# Reading the interface of a minibinder for retinol-binding protein 1

Target, human retinol-binding protein 1: MPVDFTGYWKMLVNENFEEYLRALDVNVALRKIANLLKPDKEIVQDGDHMIIRTLSTFRNYIMDFQVGKEFEEDLTGIDDRKCMTTVSWDGDKLQCVQKGEKEGRGWTQWIEGDELHLEMRVEGVVCKQVFKKVQ

Starting minibinder, 90 residues: PYTEEQKKALKAMFEELAEESDHPVIKLQFRFLRNNVDNENDYVEHGKNGYEALKKKGGNYTIDDVVAIFAPVLGLDEDDRKEYKEELEQ

Here is the predicted structure of the unmutated complex.
Amino acid sequence: MPVDFTGYWKMLVNENFEEYLRALDVNVALRKIANLLKPDKEIVQDGDHMIIRTLSTFRNYIMDFQVGKEFEEDLTGIDDRKCMTTVSWDGDKLQCVQKGEKEGRGWTQWIEGDELHLEMRVEGVVCKQVFKKVQ
Amino acid sequence: PYTEEQKKALKAMFEELAEESDHPVIKLQFRFLRNNVDNENDYVEHGKNGYEALKKKGGNYTIDDVVAIFAPVLGLDEDDRKEYKEELEQ
Repeated sequence: MPVDFTGYWKMLVNENFEEYLRALDVNVALRKIANLLKPDKEIVQDGDHMIIRTLSTFRNYIMDFQVGKEFEEDLTGIDDRKCMTTVSWDGDKLQCVQKGEKEGRGWTQWIEGDELHLEMRVEGVVCKQVFKKVQ
Repeated sequence: PYTEEQKKALKAMFEELAEESDHPVIKLQFRFLRNNVDNENDYVEHGKNGYEALKKKGGNYTIDDVVAIFAPVLGLDEDDRKEYKEELEQ
């Protein structure tokens, strides 16, 4: 049966996030602010319906989608682009492809014990984040 | 550590600075400081020192003033500072 990402998750690791944002053409002030933040993830998974909330003291970003169904993703507040995005299962991992102006944009998310692992990619740049499940 | 009264004052000061500008990035930067007063992060103290310097100077702040405040807040090196100023001047 598929992995259940449901939970509230607090950030432990945020590697190379500033370079990931630079590849997205995010201005220097916003890159530096974003790199100071430690956002939480709140995830609700109901079958193939998924709501992923990225929550911080600065901005929130909400994804609400059906796994396997392409949707238009509005990245206002990140790099202000729109993408045609599909999230799919790859074994126990979620794979996301964000089709648009930037090449190779997407992410992979999986669980290792009580840790949520996220690898974000764009134009050959990789950012790794790890979150811990909150009791 | 700040008292609750000091925290209230700091939040009001940063919001005042945000409202003074029509520049969307500058407004967001001061609101970032406002939103983190309760966390007592080291960069909030840099923002407070910047506000006090502006208060002594008087008048409206300039882009050079914003750069002076946010260079230590954001930990900007020399190359970042140049890029930051150029972006604000766009």

The site had two parts. One was a mostly helical stretch of the target, where hydrophobic V28, A29, L30, I33, L36 and L37 lay among polar N27 and charged E18, R22, R31 and K32. The other was a target loop carrying T57, F58 and R59.

The binder met the loop and nearby hydrophobic residues with helix 2, while helices 3 to 5 faced the helical stretch. Every structure and outcome here reflects a computational prediction, not a lab measurement. Each variant was built on the best design so far, called the working design.

## 1. Q29L

Introduced into this binder, Q29L was predicted to impair binding severely. Binder Q29, in helix 2, had only grazed target A29 and I33, yet with leucine the complex could not be modelled reliably. Such light contacts do not explain a loss that large, and the starting design stayed.

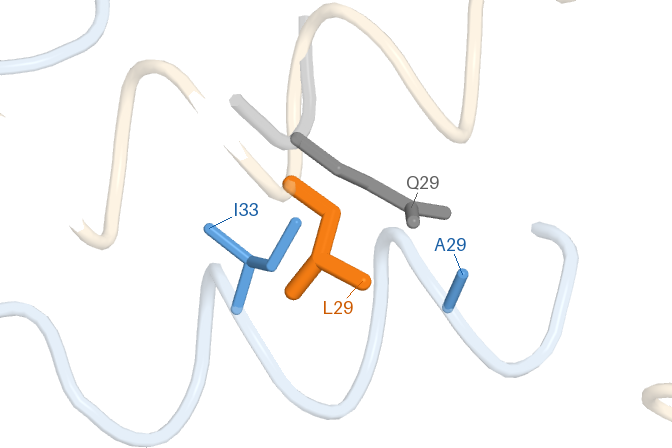
Q29L, with the old side chain in gray, the new one in orange, and target A29 and I33 in blue. Here and below, any dashes link polar atoms that lie close in one sampled model; a bond that most other predictions lack is treated as absent in the text.

## 2. N36Q, A53L, V73I

Together, N36Q, A53L and V73I had essentially no predicted effect. In binder helix 2, the longer Q36 preserved the hydrogen bond to target T57. Binder position 53 stayed without any lasting target contact, and position 73 still only brushed target L36. Binder L74 lost its contact with target A29, and the set was not kept.

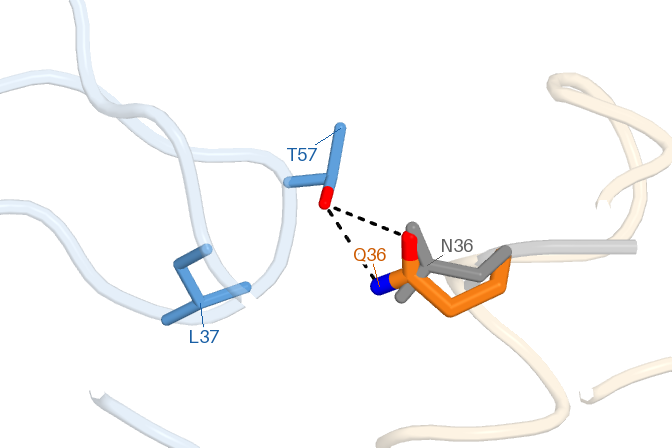
N36Q beside target L37 and T57.

## 3. Y84L

The Y84L variant was predicted to bind more tightly than the working design. The tyrosine in binder helix 5 had rested against target V28 and A29, whereas leucine touched V28 alone. Elsewhere, binder L28 reached target I33, binder D80 settled against target K32 while nearing the like-charged E18, and binder L74 left target A29.

A smaller hydrophobic side chain may have let the surfaces seat better. Y84L was carried forward.

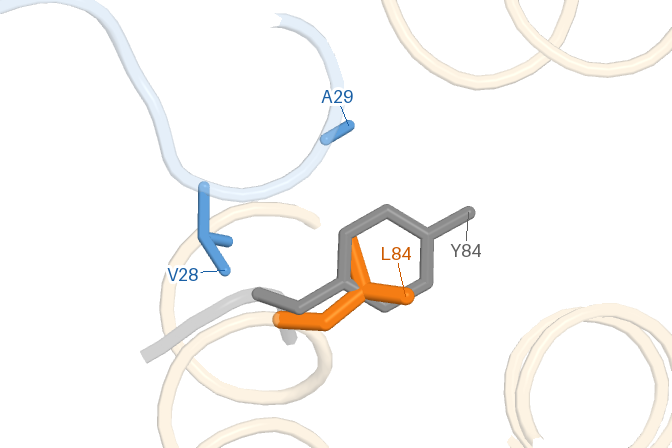
Y84L with target V28 and A29.

## 4. E87Q

The prediction placed E87Q level with the working design. In binder helix 5, glutamine retained the contact with target N27 and added a hydrogen bond to the backbone of target V28. Binder V25 gained target N27, binder L28 exchanged target I33 for L30 and R59, and binder D80 eased away from target E18 and K32. These shifts brought no net benefit, so the substitution was dropped.

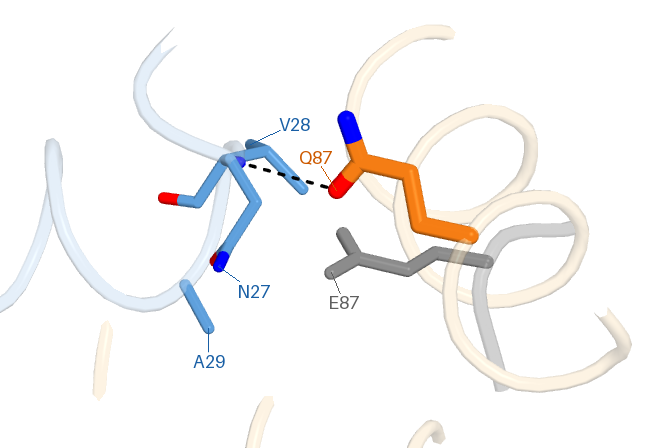
E87Q near target N27, V28 and A29.

## 5. N35E, N39H, L76R

When N35E, N39H and L76R entered the working design, modelled binding weakened sharply. Binder N35 had hydrogen-bonded to the backbone of target T57, binder N39 had grazed that threonine, and binder loop residue L76 had leaned on target K32.

No dependable arrangement emerged for the variant. Putting arginine beside a lysine could have caused repulsion, but none of the substitutions was tested alone. All were discarded.

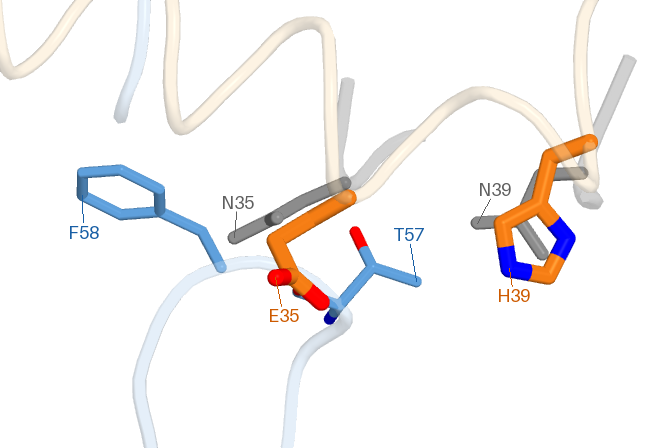
N35E and N39H with target T57 and F58.

## 6. L74D

In this binder, L74D was predicted to damage binding badly and was rejected. The helix 4 leucine had lain against target K32 and I33, and its replacement left the binder's placement uncertain. Although aspartate can pair with lysine, it probably could not make up for lost nonpolar contact with the isoleucine and the lysine's hydrocarbon stem.

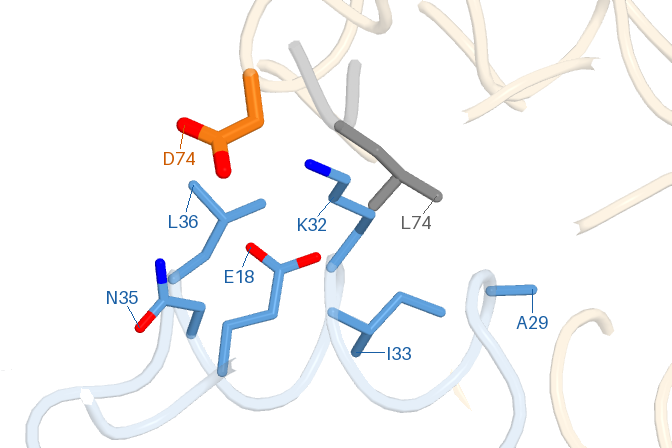
L74D among target residues including A29, K32, I33 and L36.

## 7. F32M

F32M was computed to be strongly unfavorable. From helix 2, binder F32 had touched target I33, L36 and F58, bridging both parts of the site. Methionine gave no trustworthy complex, suggesting that a flexible hydrophobic chain could not stand in for the broad, rigid ring. Phenylalanine stayed.

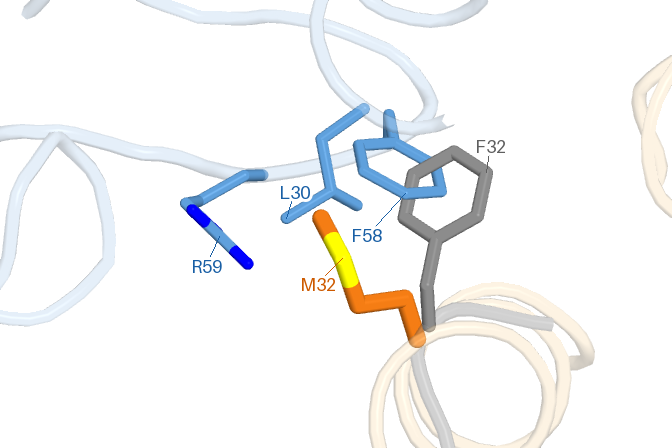
F32M, with the old binder laid onto the new pose, near target L30, F58 and R59.

## 8. E87R

The E87R variant was expected to bind about as well as the working design. Arginine touched target N27 just as glutamate had, while binder L28 gained target L30 and binder L74 lost target I33. Tolerance of a full charge reversal suggested that charge mattered little here. The substitution was not retained.

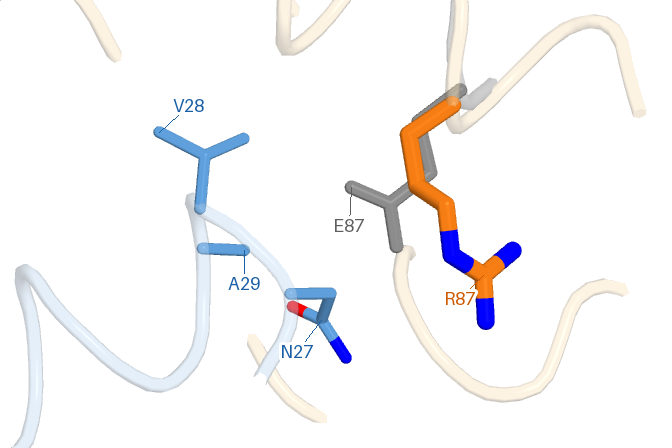
E87R beside target N27, V28 and A29.

## 9. F32M, N39Y, E83M

Modelling put the combination of F32M, N39Y and E83M far below the working design, and it was abandoned. It removed the binder's bridging ring, enlarged a residue skimming target T57, and neutralized binder E83, which had touched target V28 and formed a salt bridge with target R31. The new contacts could not be assigned reliably. Since F32M alone had been so damaging, this said little about the other two substitutions.

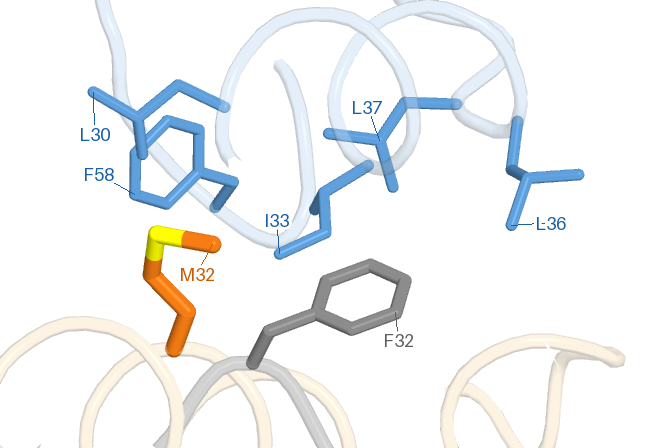
F32M with target L30, I33, L36, L37 and F58.

## 10. N35D

With N35D in the working design, predicted binding improved. The helix 2 asparagine had hydrogen-bonded to the backbone of target T57, while aspartate lay against target F58 instead.

The two side chains are nearly the same size, so the negative charge may have suited a target loop carrying R59. No salt bridge appeared, however, and the contacts leave the cause open. N35D was kept alongside Y84L.

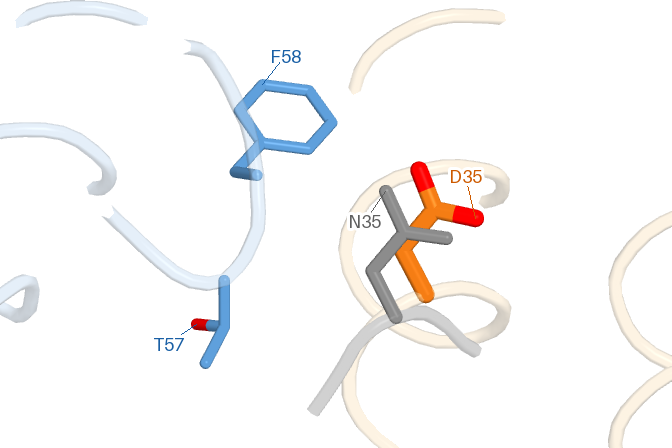
N35D next to target T57 and F58.

## 11. Q29F, F32A, D80E

Introduced together, Q29F, F32A and D80E were predicted to impair binding greatly. Binder Q29 had by then been touching target A29, and binder D80 had formed a salt bridge with target K32. The variant had no well-defined binding mode and was set aside. Stripping the binder's F32 ring from target I33, L36 and F58 was a plausible cause, though added bulk at binder position 29 could also have contributed.

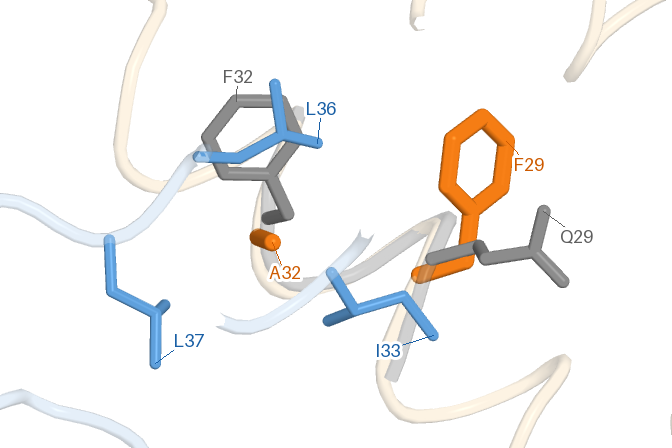
F32A and Q29F, with the old binder laid onto the new pose, near target I33, L36 and L37.

## 12. D80E

On its own, D80E was neutral in the prediction and was not adopted. The longer acid in binder helix 5 kept both the packing and the salt bridge with target K32, but sat near negatively charged target E18. Binder N39 gained a hydrogen bond to target T57, and binder L74 lost target I33. This pointed to the helix 2 substitutions as the likelier problem in the previous variant.

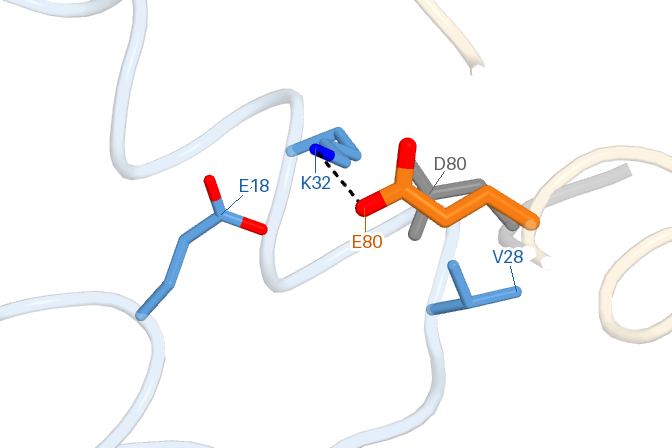
D80E with target E18, V28 and K32.

## 13. L28A, F32L, N39H

The variant carrying L28A, F32L and N39H was predicted to bind far more loosely. Binder L28 had covered target L30, I33 and F58, sharing the last two with binder F32, while binder N39 had only skimmed target T57. Shrinking both hydrophobic residues may have hollowed out the interface, but there was no reliable structure to confirm this or apportion blame. The working design stood.

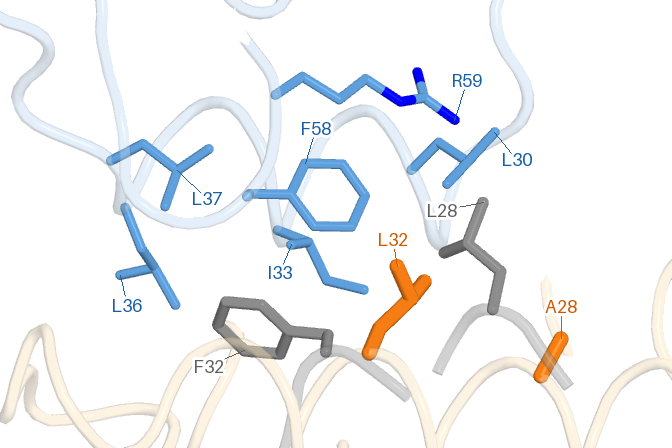
F32L and L28A among target residues including L30, I33, L36 and F58.

## 14. N60D

The calculation placed N60D level with the working design. This binder loop position made no persistent target contact as either residue, which fit the flat outcome. Binder N39 picked up packing against target T57, and binder L74 lost target I33. N60D was left out.

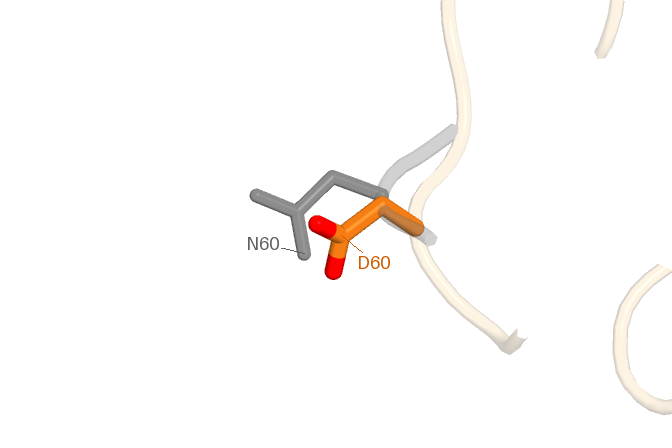
N60D, with no target residue close enough to be drawn.

## 15. E87T

When E87T was introduced, predicted binding improved slightly. Glutamate had rested against target N27, whereas the shorter threonine only brushed target N27 and V28. Because glutamine and arginine had both been neutral here, shorter length seemed a likelier explanation than loss of the negative charge. E87T joined the working design.

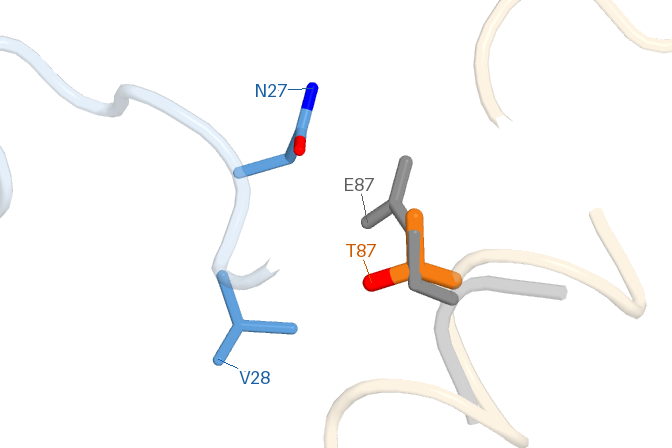
E87T beside target N27 and V28.

## 16. Q6E, L28I, R31E

Added to this binder, Q6E, L28I and R31E left modelled binding about the same. Binder position 6, in helix 1, had no stable target contact before or after. Binder I28 kept target L30 and F58 but traded I33 for R59, and binder E31 met target F58 more fully than the arginine had. Binder L74 regained target A29, while binder Y43 lost target L36. The set was not carried forward.

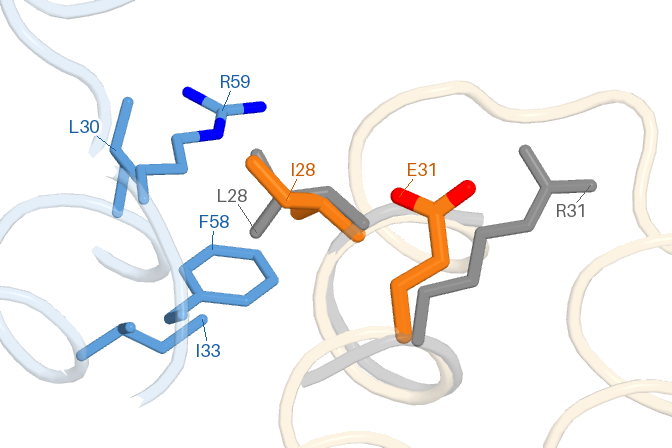
L28I and R31E with target L30, I33, F58 and R59.

## 17. L28I, N36Q, N39S

The combination of L28I, N36Q and N39S was computed to be favorable, and all three were kept. Binder I28 held target L30 and F58 but released I33, binder Q36 maintained the hydrogen bond to target T57, and binder S39 grazed T57 as asparagine had.

These contacts do not account for the gain. L28I and N36Q had each appeared in neutral sets, but with different partners, so N39S could not be given the credit by elimination.

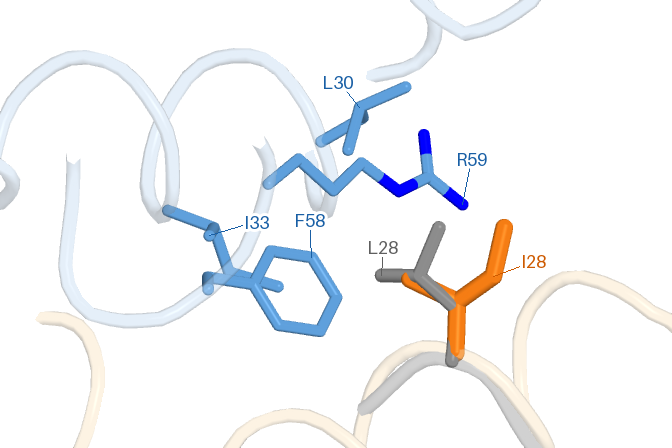
L28I near target L30, I33, F58 and R59.

## 18. S39P

The S39P variant was expected to bind more loosely than the working design and was rejected. Proline made fuller contact with target T57 than serine had, but binder Y43, in helix 3, lost target L36. Proline restricts the backbone and lacks an amide hydrogen, so it may have distorted helix 2 and shifted the next helix.

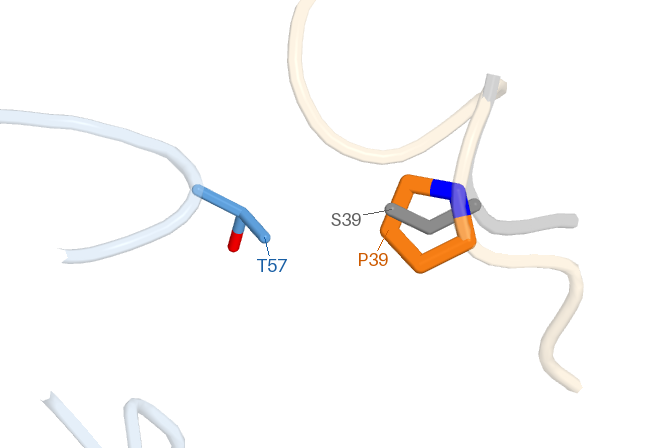
S39P beside target T57.

## What this target wants from a binder

The best design overall came from variant 17: PYTEEQKKALKAMFEELAEESDHPVIKIQFRFLRDQVDSENDYVEHGKNGYEALKKKGGNYTIDDVVAIFAPVLGLDEDDRKELKETLEQ

It carried L28I, N35D, N36Q, N39S, Y84L and E87T. Its interface was modelled with confidence, and its predicted binding was far better than that of the start.

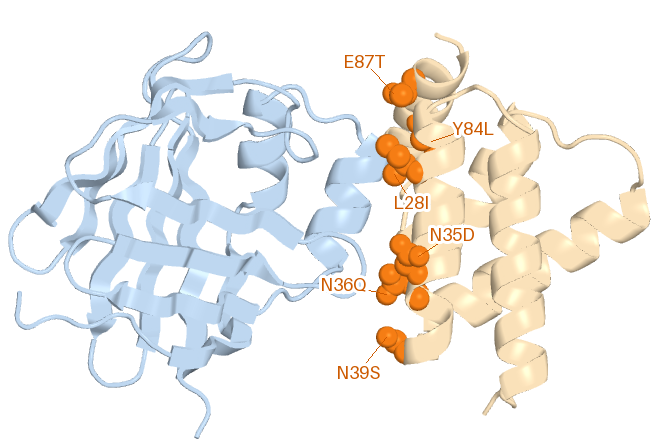
The final complex, with the target in pale blue, the binder in pale orange and side chains that differ from the start as orange spheres.

The predictions favored a hydrophobic center, with aromatic binder F32 spanning target I33, L36 and F58, and aliphatic binder L74 against target K32 and I33. Around them, binder I28 covered target L30 and F58, binder Y43 met target L36, and binder L76 leaned on target K32. Against target V28, leucine was preferred to tyrosine at binder position 84.

At the edges, the favored design was polar. Binder D35 lay on target F58, an amide at binder position 36 hydrogen-bonded to target T57, and threonine held a slight advantage at binder position 87. Binder D80 paired with target K32, and binder E83 with target R22 and R31.

The predictions argued against replacing the binder's F32 ring, or placing aspartate at its position 74, leucine at 29 or proline at 39. An extra contact was not enough to recommend a substitution, since E87Q added a hydrogen bond without any predicted gain.